The starting design was a 114-residue nanobody docked against a DUF2442 domain-containing protein from Eubacterium. Positions are numbered sequentially along each chain, with no antibody numbering scheme.

Target: MAKIRDVEAKYGYRLLIELDSGNVIYLNLADKVETVRFYDLKDVKLFDEVETDGYSIYWDYKRIVISLSEIFEITSIRHKEEMENKQNAI

Starting nanobody: QVQLQESGGGLVQAGGSLRLSCAASGSVSSNDFMGWYRQAPGKQREFVAISRLGDTEYAGSVKGRFTISRDNAKNTVYLQMNSLEPEDTAVYYCNVANIRFDYWGQGTQVTVSA

Backbone model:
Amino acid sequence: MAKIRDVEAKYGYRLLIELDSGNVIYLNLADKVETVRFYDLKDVKLFDEVETDGYSIYWDYKRIVISLSEIFEITSIRHKEEMENKQNAI
Amino acid sequence: QVQLQESGGGLVQAGGSLRLSCAASGSVSSNDFMGWYRQAPGKQREFVAISRLGDTEYAGSVKGRFTISRDNAKNTVYLQMNSLEPEDTAVYYCNVANIRFDYWGQGTQVTVSA
Repeated sequence: MAKIRDVEAKYGYRLLIELDSGNVIYLNLADKVETVRFYDLKDVKLFDEVETDGYSIYWDYKRIVISLSEIFEITSIRHKEEMENKQNAI
Repeated sequence: QVQLQESGGGLVQAGGSLRLSCAASGSVSSNDFMGWYRQAPGKQREFVAISRLGDTEYAGSVKGRFTISRDNAKNTVYLQMNSLEPEDTAVYYCNVANIRFDYWGQGTQVTVSA
């Protein structure tokens, strides 16, 4: 099962999420910060304080949380399928 | 340390084409994200296209018209812009990023006249 090693906030509501495999996921939240769930992340000071517990990324003491499963759904079904196929090919 | 130099911008009539280039100096891995953003006057910088390890992603407004490509041996990313519209007028910025860094070029102006 994939695990998050690190997460870094980048300009323009972007996140780079490094997995323990060494793969890096690019997550663009620019549209999401306009929604009710993520609206508080428009504050760049808060957005920049993203943290991870290895299975999710979160802000503000886990008041705002995105799971790794949800990260895969947001970014691409293709990437998720490719990772699962490579993992199952052995 | 990575420095980025964009080129290929200019003035073009609507329906025309331009090809932007961005050469990176320093160490850039095929695993690093290379991409293009743009900023029109009075607007926020917005995503255009990004490439990593042969994977590509485009903003919806440019999909089908713009093509990002990459020459890893030259540490260069390209943006082929076809069917240009006046709304594509902006300064186009090259970006190279990974978990540890986020470098930007100085930008190149693209102006599309009606």

All structures and outcomes here came from computer prediction, and none was measured in an assay.

The nanobody sat on a face made mostly of strands. Its F33 lay against the target's L16, V24 and Y26, with I50 also on Y26 and R52 hydrogen-bonded to the backbone of V24. In CDR3, N95 hydrogen-bonded to the target's R14, D102 formed a salt bridge with it, and I99 rested on E8, L16 and E18. From the framework, Y37 hydrogen-bonded to the target's R14 and Y26, while R45 and W104 leaned on its Y11. Each mutant was built from the best design so far, the incumbent, and compared with it. Mutations always refer to the nanobody.

The first mutant was N95D, and the predicted verdict was destabilizing for binding. N95 had hydrogen-bonded to the target's R14, so an aspartate might have offered a salt bridge. But the mutant could not be placed reliably on the target, which left the reason unclear.

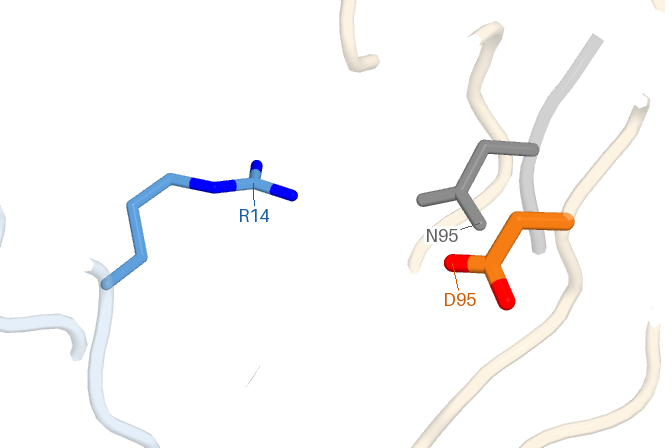
N95D beside the target's R14, with the old side chain in gray, the new one in orange and target residues in blue. Throughout, dashed lines are the polar contacts of just the one model drawn; only those that persist from model to model count as bonds in the text.

R52N with A97R was predicted to weaken binding severely. The pair removed the arginine that reached the target's V24 backbone and put a long, charged side chain where A97 had grazed the target's L16. No trustworthy pose emerged. Arginine may be a poor neighbor for that leucine and the nearby R14, though either mutation could have been responsible.

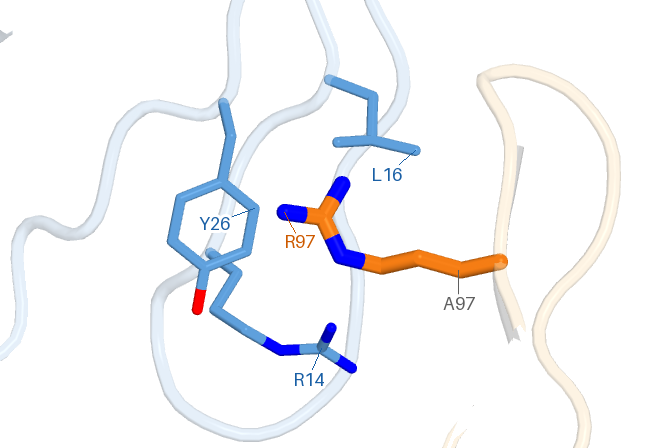
A97R laid onto the earlier design's pose, with the target's R14, L16 and Y26.

The binder bearing I99M outperformed the incumbent in the prediction. Methionine kept isoleucine's contacts with the target's E8, L16 and E18 and extended to D6, V7 and V24, although the backbone hydrogen bond to K10 went. The longer, flexible side chain probably covered more of the strand surface. This mutant became the incumbent.

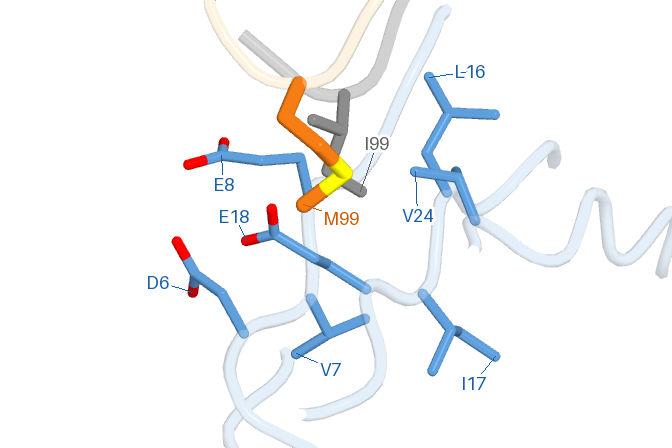
I99M among the target's D6, V7, E8, L16, I17, E18 and V24.

Next, F33N, E57L and F101D were tested together, and computed binding was judged far worse. E57 had only brushed the target's Y26 and N28, and F101 its K10, whereas F33 had covered L16, V24 and Y26. Trading that ring for a small polar group is the natural suspect, but with combined mutations and no dependable pose, it remained a suspicion.

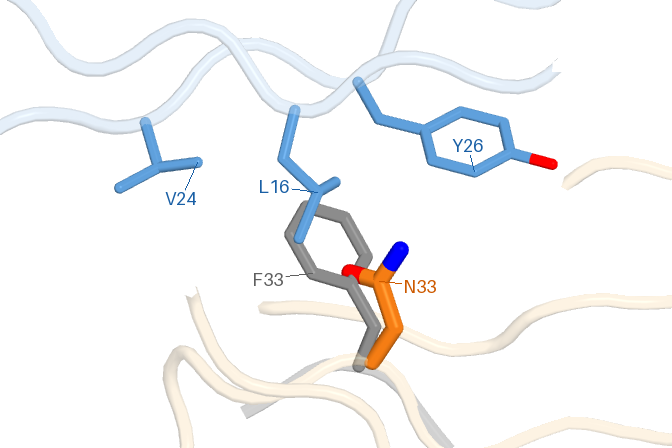
F33N laid onto the earlier design's pose, with the target's L16, V24 and Y26.

After A97F, N98R and M99I, the modelled interface was plausibly more stable. F97 pressed against the target's K10 and L16, where alanine had hardly reached. R98 kept the backbone hydrogen bond to K10, and the restored I99 settled for L16 and E18.

The pose also shifted. The nanobody's F33 left the target's V24, but E57 gained a hydrogen bond to Y26, and R100 gained a salt bridge with D6 and a backbone hydrogen bond to E8. The benefit belonged to the whole set, which was carried forward.

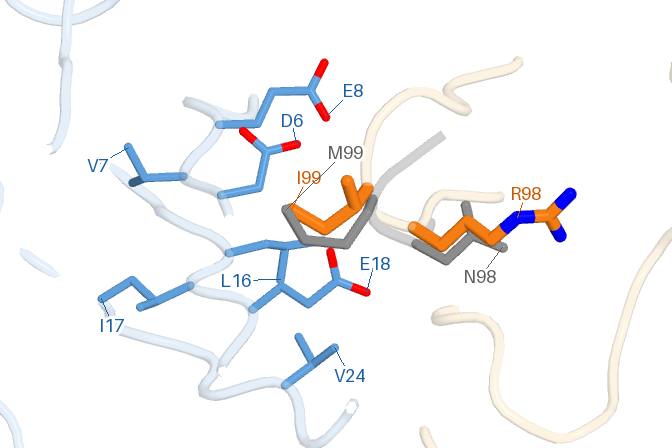
M99I and N98R, with the target's D6, V7, E8, L16, I17, E18 and V24.

R98N with I99L was expected to weaken the complex greatly. Locally, little seemed amiss: N98 still made the backbone bond to the target's K10, and L99 touched E8 as well as L16 and E18. However, the nanobody's E57 lost its bond to Y26, and R100 let go of D6 and E8. These residues may therefore help position their neighbors.

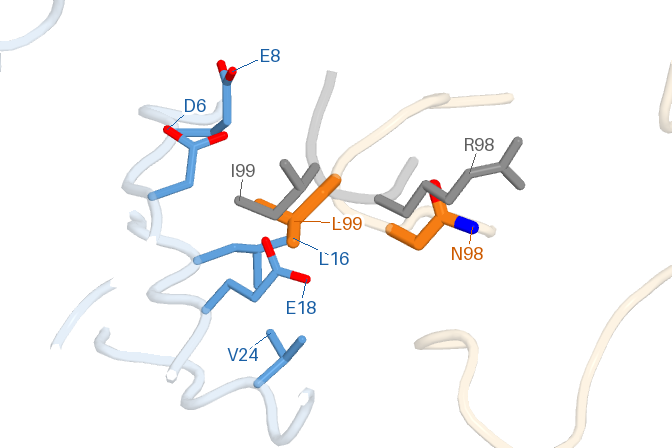
I99L and R98N, with the target's D6, E8, L16, E18 and V24.

For F101R, the predicted verdict was strongly destabilizing. F101 had made a backbone hydrogen bond to the target's K10, while arginine held no lasting contact, and the nanobody's R45 came off the target's Y11. Since any residue has a backbone, the side chain presumably disturbed the loop, perhaps by adding positive charge near K10.

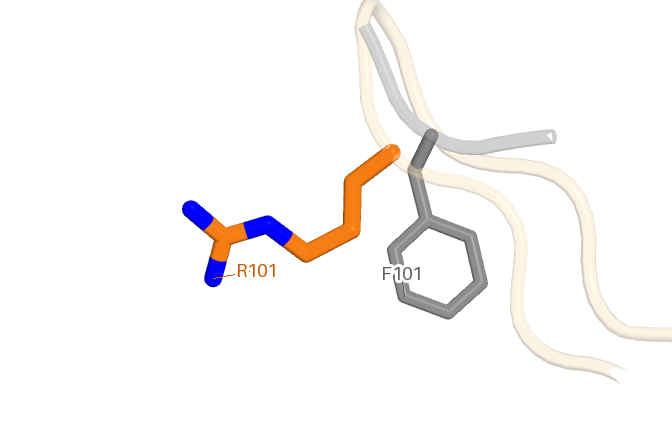
F101R, with no target residue close enough to be drawn.

R52L with T56D improved predicted binding. R52 by then only skimmed the target's V24, whereas leucine lay against Y26, a suitable partner for a nonpolar side chain. D56 came just within reach of the target's R78, where threonine had made no persistent contact. Elsewhere, the nanobody's F33 regained V24, E57 settled against N28, and D55 drew near the similarly charged E82. Both mutations passed into the new incumbent.

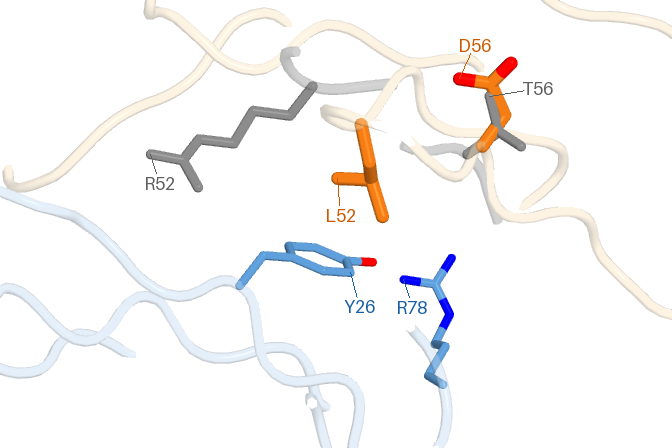
R52L and T56D, with the old binder laid onto the new pose beside the target's Y26 and R78.

The binder bearing D55N and I99N underperformed the incumbent by a wide predicted margin. D55 had formed a salt bridge with the target's R78 while lying against E82, and I99 had covered L16 and E18. The mutant thus gave up both a charge and a hydrophobic anchor, and it had no credible pose to show which mattered more.

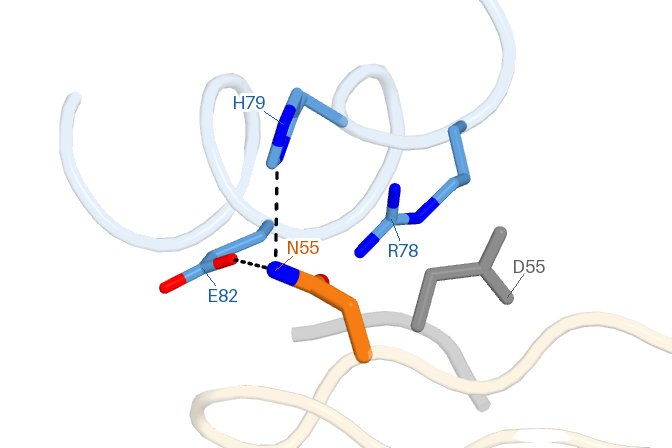
D55N near the target's R78, H79 and E82.

The mutant combining L52R, F101L and D102E was judged far worse in computed binding. R52 traded packing on the target's Y26 for the old bond to the V24 backbone. L101 lost the backbone bond to K10, and E102 lost aspartate's salt bridge with that lysine, despite keeping the charge. The nanobody's R100 picked up a bond to the V7 backbone, but F97 left Y26 and W104 left Y11, suggesting a widely loosened interface.

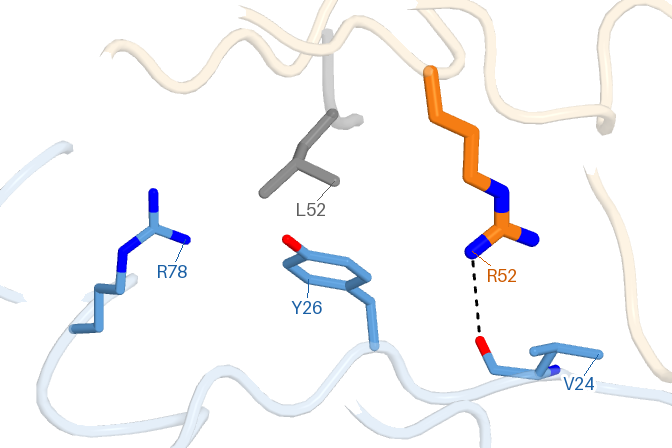
L52R with the target's V24, Y26 and R78.

With N31R and F101A, the modelled interface was plausibly as stable as before, so the incumbent stayed. Where N31 had made no regular contact, R31 hydrogen-bonded to the backbone of the target's G22, and R100 bonded to that of V7. A101 preserved the backbone bond to K10, suggesting that the phenylalanine ring was dispensable in this setting.

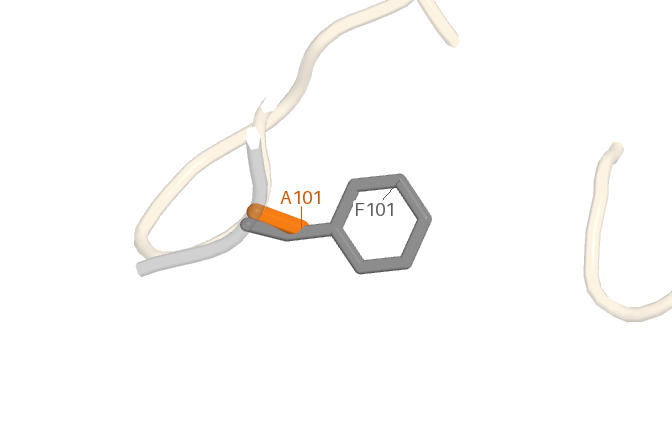
F101A, with no target residue near enough to be drawn.

I50V was expected to leave the complex essentially unchanged. Valine rested on the target's Y26 just as isoleucine had, so the extra carbon apparently contributed little. It was not kept.

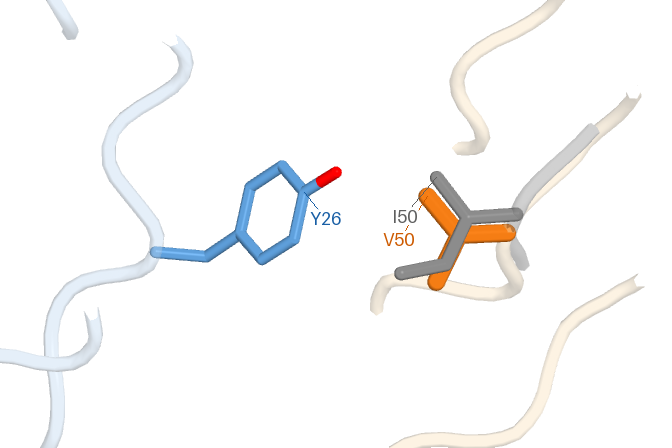
I50V against the target's Y26.

For N31R with I50V, the predicted verdict was neutral. V50 again lay on the target's Y26, but this time R31 found no steady partner. Its earlier bond to G22 was evidently not a dependable one.

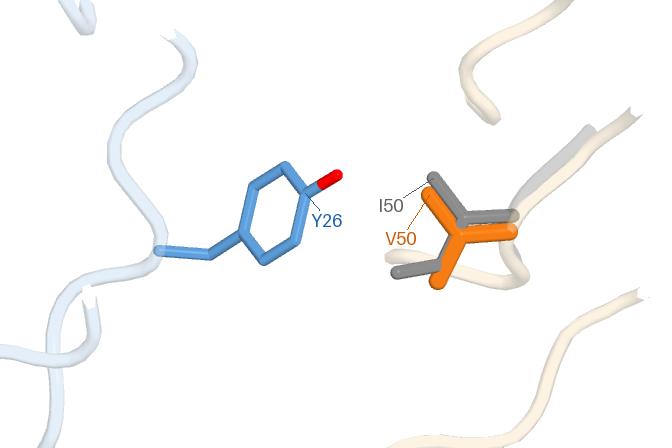
I50V, from the mutant also carrying N31R, beside the target's Y26.

G54E, E57G and R98H together weakened predicted binding sharply, and no reliable pose was found. G54 had barely met the target's K86, and R98 had bonded to K10 through its backbone. E57 had formed a salt bridge with the target's R14 and hydrogen bonds to Y26 and N28. Glycine could supply none of those side-chain bonds, making it a likely but unisolated cause.

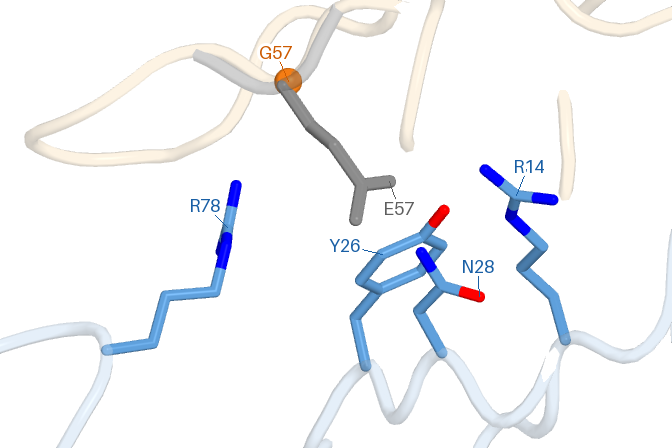
E57G laid onto the earlier design's pose, with the target's R14, Y26, N28 and R78.

The binder bearing D55T, I99A and D102A fell far below the incumbent in the prediction. It lacked the acids that had paired with the target's R78 and K10, and most of the side chain that had covered L16 and E18. Without a convincing pose, these losses could not be weighed separately.

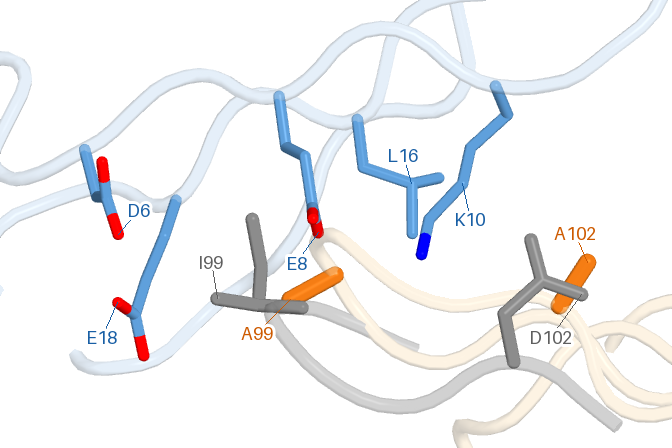
I99A and D102A laid onto the earlier design's pose, with the target's D6, E8, K10, L16 and E18.

F97L was tested alone, and its computed binding was judged worse. Phenylalanine had spanned the target's K10, L16 and Y26, but leucine reached only K10. The nanobody's Y37 and R45 also left Y11, and F47 left R14. New contacts from E57 to Y26, I99 to D6 and R100 to V7 did not compensate. The broad ring probably filled this space in a way leucine could not.

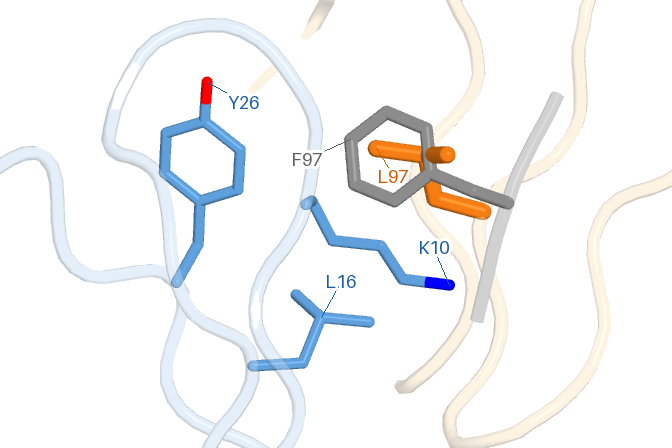
F97L with the target's K10, L16 and Y26.

After I50V and D55S, the modelled interface was plausibly about as stable as before. V50 only grazed the target's Y26, and S55 only grazed H79. Losing the salt bridge to R78 may have been offset by removing an acid from beside E82. That tolerance hints that position 99 mattered more in the earlier mutants that changed both 55 and 99.

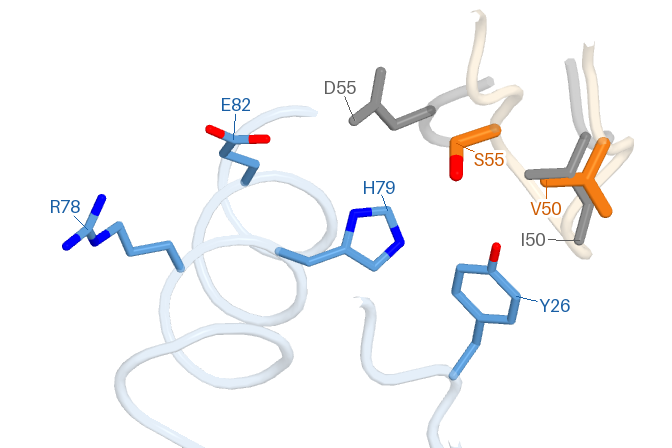
D55S and I50V, with the target's Y26, R78, H79 and E82.

The best design overall was therefore the incumbent established by R52L and T56D, which also carried A97F and N98R. It had a confidently modelled interface and far better predicted binding than the start.

Final nanobody: QVQLQESGGGLVQAGGSLRLSCAASGSVSSNDFMGWYRQAPGKQREFVAISLLGDDEYAGSVKGRFTISRDNAKNTVYLQMNSLEPEDTAVYYCNVFRIRFDYWGQGTQVTVSA

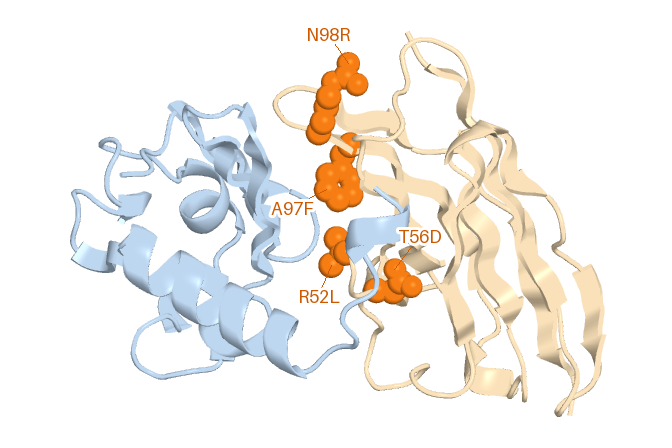
The whole final complex, with the target in pale blue, the binder in pale orange and side chains that differ from the start as orange spheres.

For this target, the predictions favor nonpolar cover over its L16, V24 and Y26. That meant aromatic rings at binder positions 33 and 97, leucine at 52, isoleucine or valine at 50, and a sizable hydrophobic residue at 99, where methionine beat isoleucine in the starting design but the best design used isoleucine.

Around that patch, they favor complementary charges: the binder's E57 for the target's R14, D102 for K10 and R100 for D6. The best design also ran backbone bonds from R98 and F101 to the target's K10 and kept framework residues Y37, R45 and W104 on Y11. Binder positions 31 and 55 looked more forgiving.

The single mutations argue against aspartate at 95, leucine at 97 and arginine at 101. Less directly, the combined ones warn against small or polar residues at 33 and 99, and against stripping the acids from 57 and 102.